Mutations in a minibinder against a YiiX/YebB-like cysteine hydrolase

The target is a YiiX/YebB-like N1pC/P60 family cysteine hydrolase from Niallia.

Target sequence: MAAATYTYPGTKVIAKAGDILVTNSTSSSGFAGHAGIVTSNGIMFSSIANTKANPRNLSLKDWFSKYNNTKVVRINSSTKAKTAANWATSYVRNHANASYSITTNLKGLDPTYCSKIVWQAYVLGGTGVFDNRSVGIKVPYNLLYKGYYKGVTPKRVALIGSNFGANTSSNL

Starting binder sequence: LNIEEGKEHRVLIEITIEYINEKGELKVKRYRDPQYVRSYEQIANLVAFVAASIAKKNRVLSVKVRVEVLPQ

Co-folded model of the target and the binder:
């Protein structure tokens, strides 16, 4: 019974299913940000690229080779985190042809985008971690706002690369 | 518009983006996005995300933002 493990670069922190990754190392020079969720075998994200972008697993090694400034957020419930990771794994398996588009439709599975997948994994998985009033576009950098999380305590368990974003008590 | 940090405000955020697509055609995209927000930073992050996502493939000409606090 060998389990694959991944240690976040430059840290002693072992990756866990449900970890939320937020990076500023995007083509917009950090203006927009990008987000993903760690599964038991990798990271799920929706590419921001053109119309052929689809939900896919990206290995953690590949994530950090592409996104070298990343904050890792972990909630204090392993059960809820695993539930979200399982939802995301199933989503990529079953909706690999979903297209990329930012829309206001939060319940639809196609089209999708990076932070919507993270939000849906936690909300449609039934965890109650995020507000489920199905309002508004979900935004990568807003995943770093502590008040976004309900019924759990989010913690920034790792910072890879240079710090970014507001350095306030309300932010991770 | 007065957003008190830490308090939940119900807002309507309208974003209108005028851009030239890869074929050289003038396009306009409008988002009408009701949100529960607790800071100006959250509004700014939304506008940035939408604008940058369009700018990745297109030449953005203008970004107009209107924010209206909605009745509770």
């Amino acid at each position: 019974m060998a389990a694959a493990t991944y240690t976040y670069p430059g840290t002693k922190v072992i990756a866990k299913a449900g970890d939320i990754l937020v990076t500023n190392s995007t083509s917009s020079s950090g203006f927009a940000g990008h987000a993903g969720i760690v599964t038991s075998n990798g990271i799920m994200f929706s590419s921001i690229a053109n119309t052929k972008a689809n939900p896919r697993n990206l290995s953690l090694k590949d994530w950090f080779s592409k996104y070298n400034n990343t904050k890792v957020v972990r909630i204090n419930s392993s059960t809820k985190a695993k539930t979200a990771a399982n939802w995301a794994t199933s989503y990529v398996r079953n909706h690999a042809n979903a297209s990329y588009s930012i829309t206001t439709n939060l319940k639809g599975l196609d089209p999708t985008y990076c932070s919507k997948i993270v939000w849906q994994a936690y909300v449609l998985g039934g965890t109650g971690v995020f507000d489920n009033r199905s309002v508004g576009i979900k935004v990568p950098y807003n995943l770093l706002y502590k008040g976004y999380y309900k019924g759990v305590t989010p913690k920034r368990v790792a910072l890879i690369g240079s710090n970014f974003g507001a350095n306030t008590s309300s932010n991770l | 518009l007065n957003i008190e940090e830490g308090k939940e405000h119900r807002v309507l955020i309208e974003i209108t983006i005028e851009y030239i697509n890869e074929k050289g055609e003038l396009k306009v995209k409008r988002y009408r996005d009701p949100q529960y927000v607790r800071s100006y930073e959250q509004i700014a992050n939304l506008v940035a995300f939408v604008a940058a996502s369009i700018a990745k493939k297109n030449r953005v000409l203008s970004v107009k933002v209107r924010v209206e606090v909605l009745p509770q």

All structures and binding effects described here are computed, and none is measured.

(1) Change: L46Q/F49L. Predicted effect on the binder's hold on the target: much looser. In the binder's helix, Gln46 still meets target Ile137 and Val139, but puts a polar amide against these hydrocarbon side chains. Leu49 keeps target Ile102, Val139 and Pro140 while losing Tyr113, Cys114 and Ile137, suggesting that it underfills the site. The starting design remains the baseline.

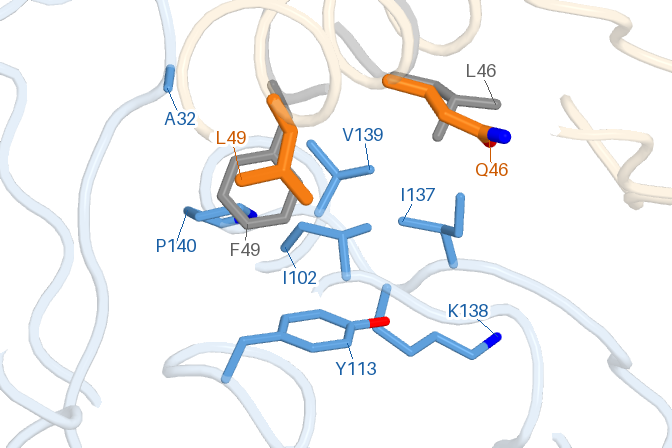
F49L and L46Q near target Ile102, Tyr113, Ile137 and Val139, with old side chains gray, new ones orange and target residues blue. Here and below, any dashes link polar atoms that lie close in one sampled model; the discussion ignores those that don't recur across predictions.

(2) What Y31D/A48P produces is weaker predicted binding. Tyr31, on the binder's second strand, lies against target Ile102 and Ile137, whereas the short, charged Asp31 only grazes target Thr104. Pro48 retains contact with target Phe31, but proline lacks the backbone NH needed within a helix. Either mutation could be responsible, and neither is kept.

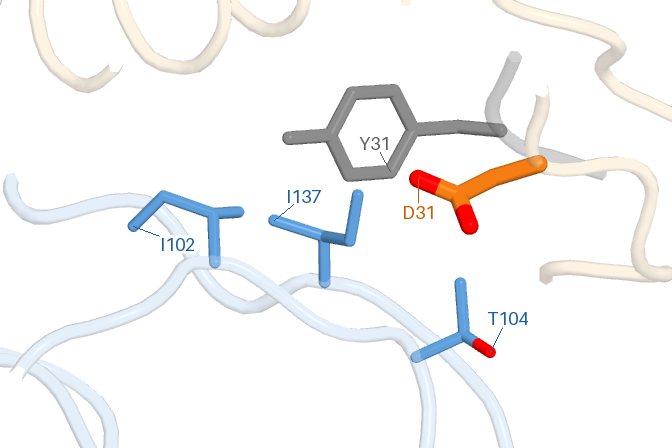
Y31D with target Ile102, Thr104 and Ile137.

(3) Should Q42R/A48V be adopted, the target is expected to be held more weakly. Arg42, in the helix, keeps target Tyr145 but loses Asn142, and binder Glu8 loses its salt bridge to target Arg133. Val48 still meets target Phe31, although its β-branched side chain is generally less suited to a helix than alanine. The baseline stands.

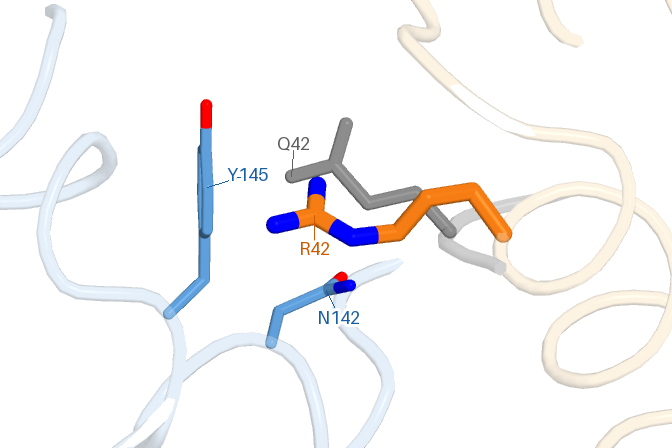
Q42R with target Asn142 and Tyr145.

(4) R32K/E41Q strengthens predicted binding. Strand position 32 only brushes target Thr104, before and after. Helix position 41 loses its negative charge and trades faint contacts with target Ala166 and Asn171 for one with Tyr145. Binder Pro34 also gains contact with target Val135. These small shifts do not clearly explain the gain. This mutant becomes the baseline.

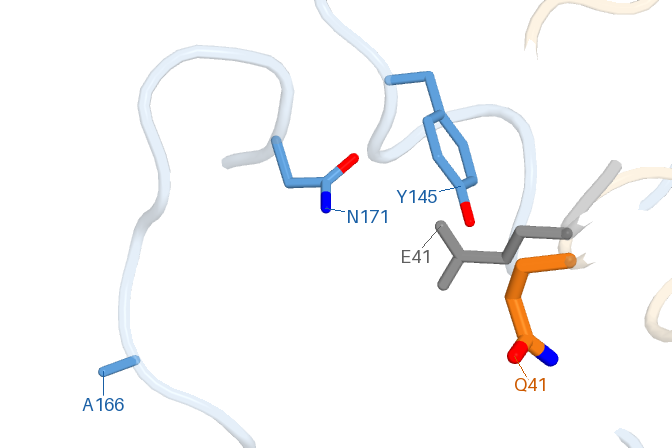
E41Q with target Tyr145, Ala166 and Asn171.

(5) With Q42H/A48Y/K57A, the modelled hold is much looser. His42 hydrogen-bonds to target Asn142 and Tyr148 but leaves Tyr145. Tyr48 stays against target Phe31, and position 57 is peripheral with either side chain. Binder Asp33 gains a hydrogen bond to target Thr104 but loses the one to the backbone of Ile137, so a disturbed strand may outweigh the new bonds. The mutant is discarded.

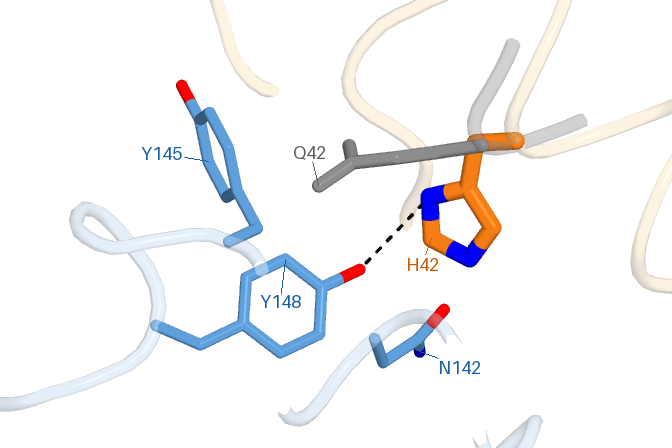
Q42H with target Asn142, Tyr145 and Tyr148.

(6) E8K/P34S/A48I produces far weaker predicted binding. Charge reversal at loop position 8 removes the salt bridge to target Arg133, although binder Asp33 forms one instead. Ser34 makes a backbone hydrogen bond with target Arg133 in place of the proline's contact with Val135, and binder Gln35 loses its bond to the target's Ile137 backbone. Ile48 still meets target Phe31 but brings β-branching into the helix. None of these mutations is retained.

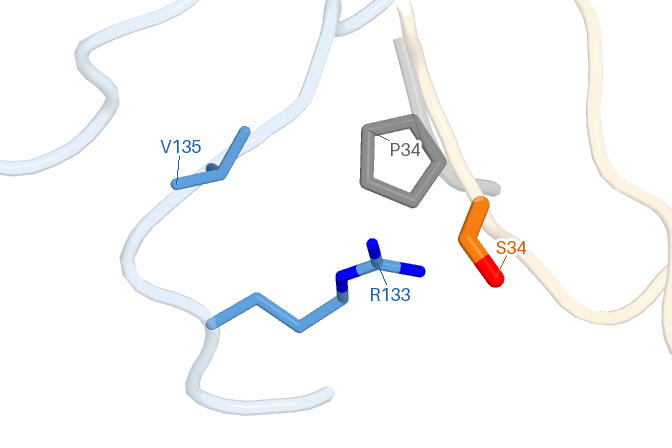
P34S with target Arg133 and Val135.

(7) Under E8M/R38Q/A48V, the target is expected to be held more weakly. Uncharged Met8 cannot form the salt bridge to target Arg133. Gln38, in a loop, removes a like-charge pairing with target Lys150 but largely withdraws from Gly147. Val48 remains against target Phe31, and the Gln35 bond from binder to target backbone is again lost. Any relief of repulsion appears insufficient, and the baseline is unchanged.

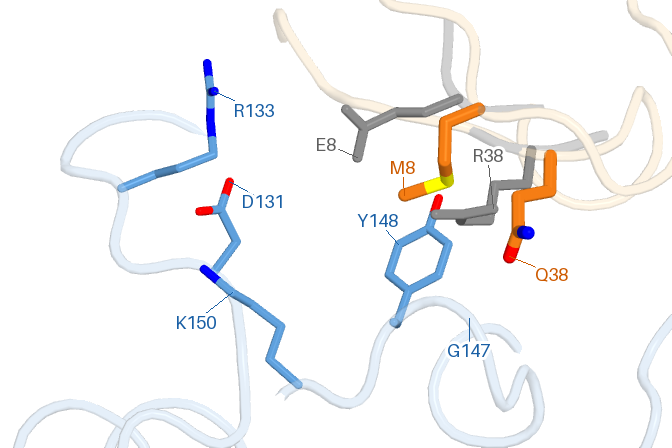
E8M and R38Q with target Asp131, Arg133, Gly147, Tyr148 and Lys150.

(8) Q42E/A48I greatly weakens predicted binding. Gln42 rests against target Asn142 and Tyr145, with a backbone hydrogen bond to Asn142, but the similarly sized, charged Glu42 scarcely reaches either. Ile48 keeps target Phe31, while the binder's Glu8 salt bridge and Gln35 hydrogen bond disappear. Glutamine may fit best at 42, but each replacement comes with a mutation at 48, so the effects cannot be separated. The mutant is set aside.

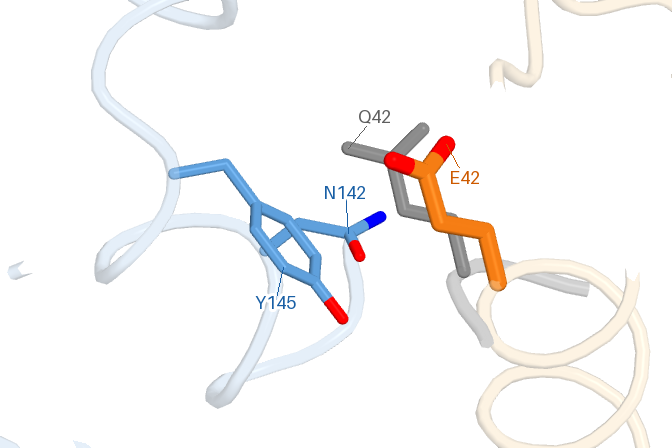
Q42E with target Asn142 and Tyr145.

(9) For N45M/F49N/A52L, the predicted hold is much looser. The complex cannot be modelled reliably, so the new contacts are unknown. In the baseline, Asn45 lies against target Tyr141 and hydrogen-bonds to Asn142, which a methionine side chain is poorly equipped to do. Small, polar Asn49 is unlikely to replace the buried phenyl ring, and Leu52 adds bulk near target Phe31 and Ala32. The baseline stays.

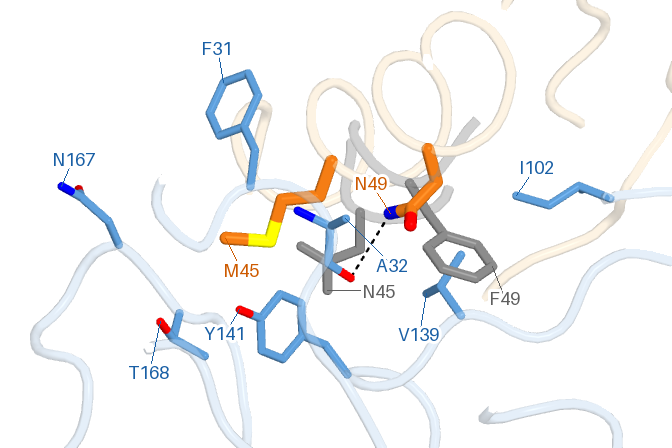
F49N and N45M with nearby target residues, including Ile102, Val139 and Tyr141.

(10) The result of E8H/S39W/F49M is far weaker computed binding. His8 makes no lasting contact with the target, while Trp39, in a loop, settles against target Tyr145. Flexible Met49 reaches most of the phenylalanine's partners, exchanging target Cys114 for Lys138. However, the binder shifts position and its Tyr31 leaves target Ile102, suggesting that hydrophobicity alone at 49 may not suffice. The mutant is not adopted.

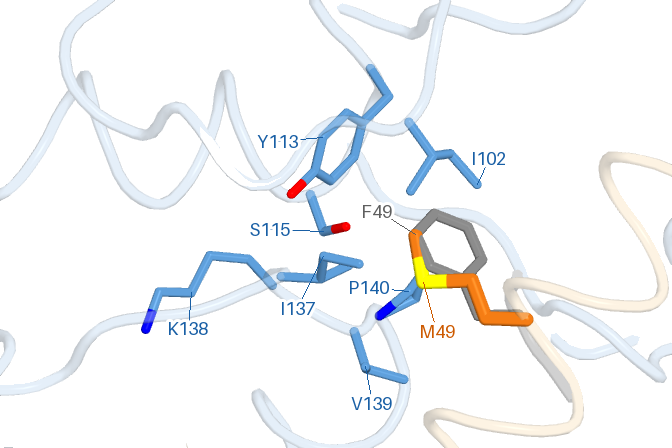
F49M with target residues including Ile102, Tyr113, Lys138 and Val139.

(11) With S39A/L46V/A52S in place, the target is expected to be held more tightly. Ala39 and Ser52 remain marginal, near target Tyr145 and near target Phe31 and Ala32, respectively. Val46 keeps target Val139 but gives up Ile137, and binder Gln35 gains contact with target Gly136. A smaller nonpolar residue at 46 may let the strand seat better, although no mutant isolates it. All three mutations enter the baseline.

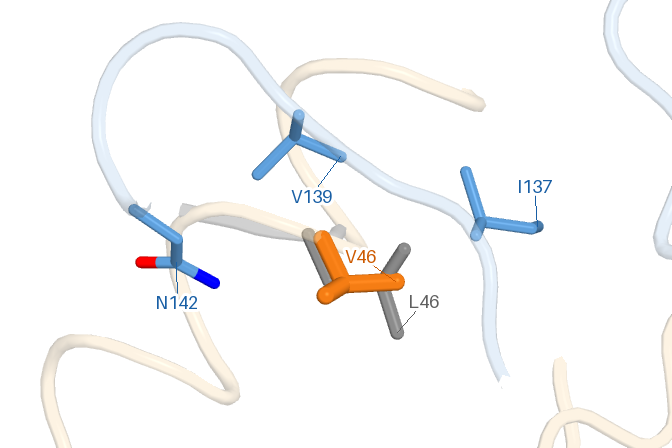
L46V with target Ile137, Val139 and Asn142.

(12) Y36W/V46L/F49Y sharply weakens predicted binding. On the strand, Tyr36 lies against target Arg133 and Val135, whereas the larger Trp36 only skims Asp131 and Arg133. Leu46 regains target Ile137, and Tyr49 loses target Cys114, perhaps because its hydroxyl fits poorly. The binder also loses the Glu8 salt bridge and the backbone hydrogen bond from Pro34 to target Gly136. The baseline is retained.

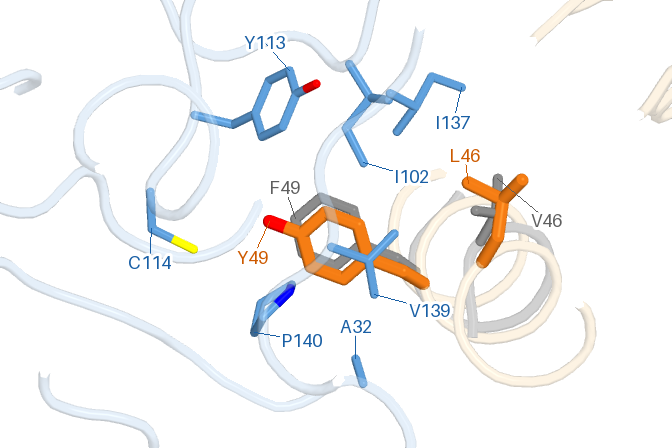
F49Y and V46L with target residues including Tyr113, Cys114, Ile137 and Val139.

(13) Change: Y36F/S52Q. Predicted effect on the hold: neither appreciably tighter nor looser. Phe36 keeps target Arg133 but loses Val135, and binder Tyr31 leaves target Ile137. The longer Gln52 reaches target Ser28 and Ala32. These changes may be minor or may offset each other, and the mutant is not carried forward.

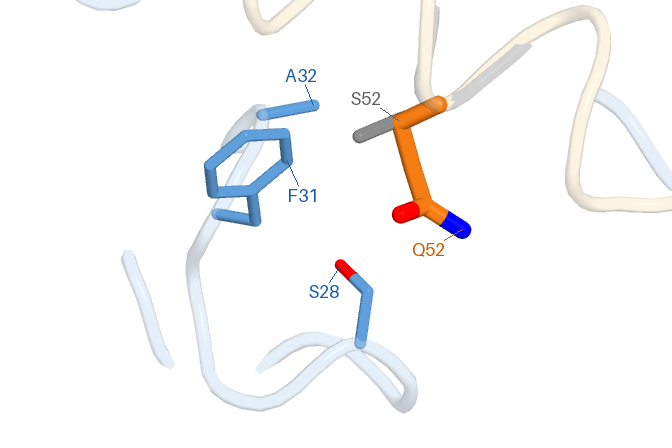
S52Q with target Ser28, Phe31 and Ala32.

(14) A48L/K56E yields essentially unaltered predicted binding. Leu48 meets target Phe31 as alanine does, so extra bulk can evidently be tolerated here. Glu56, further along the helix, keeps contact with target Asn50 and adds a hydrogen bond to it, while binder Pro34 and Gln35 lose interactions with target Gly136. The baseline does not change.

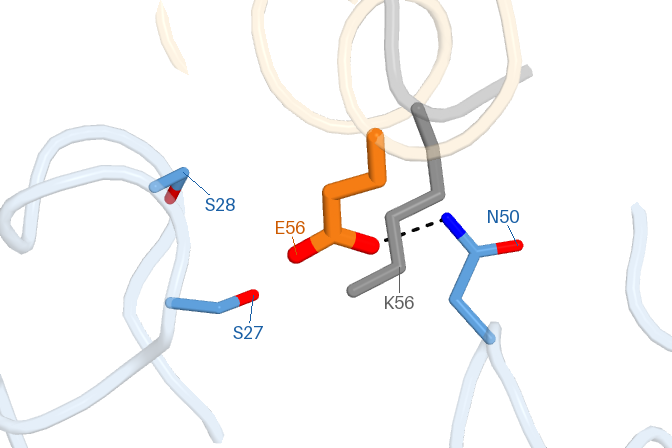
K56E with target Ser27, Ser28 and Asn50.

(15) Should K32R/A48G be adopted, the target is expected to be held about equally tightly. The restored Arg32 only grazes target Thr104. Gly48 largely gives up target Phe31, and binder Pro34 leaves target Val135, so neither contact appears essential. The mutations are not kept.

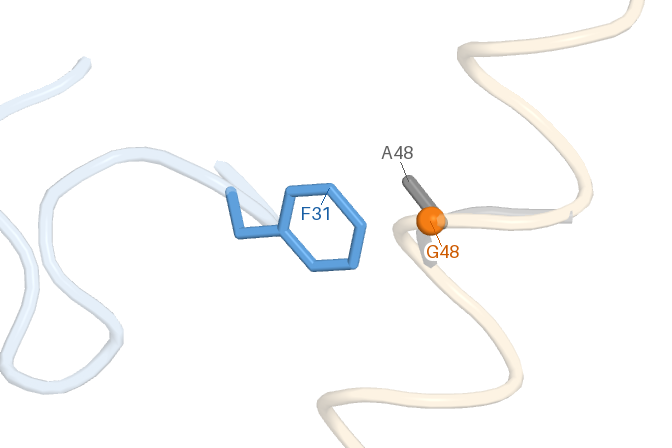
A48G with target Phe31.

The best design is mutant 11, which carries R32K/S39A/E41Q/L46V/A52S. Its interface is modelled with confidence, and its predicted binding is far stronger than that of the starting design.

Final binder sequence: LNIEEGKEHRVLIEITIEYINEKGELKVKRYKDPQYVRAYQQIANVVAFVASSIAKKNRVLSVKVRVEVLPQ

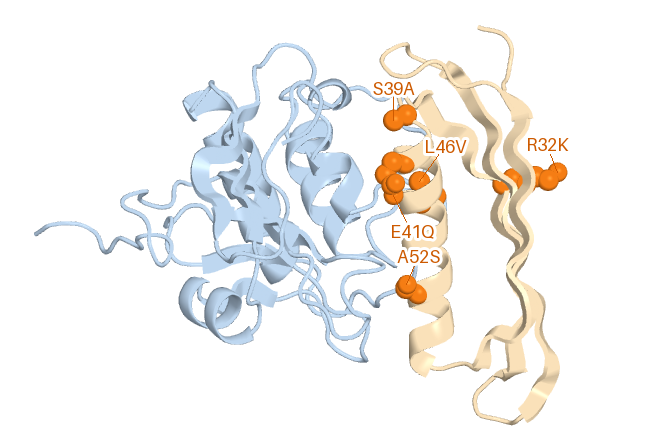
The final complex, with the target pale blue, the binder pale orange and side chains that differ from the start as orange spheres.

The predictions favor phenylalanine at binder position 49, against target Ala32, Ile102, Tyr113, Cys114, Val139 and Pro140. Every mutant replacing it fares far worse, though always with other mutations present. Around it, they favor a compact nonpolar residue at 46 and the amides Gln42 and Asn45 beside target Asn142.

On the binder's strand, the predictions favor Tyr31 against target Ile102 and Ile137, and tyrosine or phenylalanine at 36 against target Arg133. Asp33, Pro34 and Gln35 supply hydrogen bonds to the target backbone at Gly136 and Ile137, and an acidic residue at loop position 8 pairs with target Arg133.

Binder positions 32, 52 and 56 appear more permissive, and 48 accepts alanine, leucine or glycine. With the caveat that no mutation is tested alone, the predictions argue against proline, β-branched residues or tyrosine at 48, charge at 31 or 42, tryptophan at 36, and loss of the acid at 8.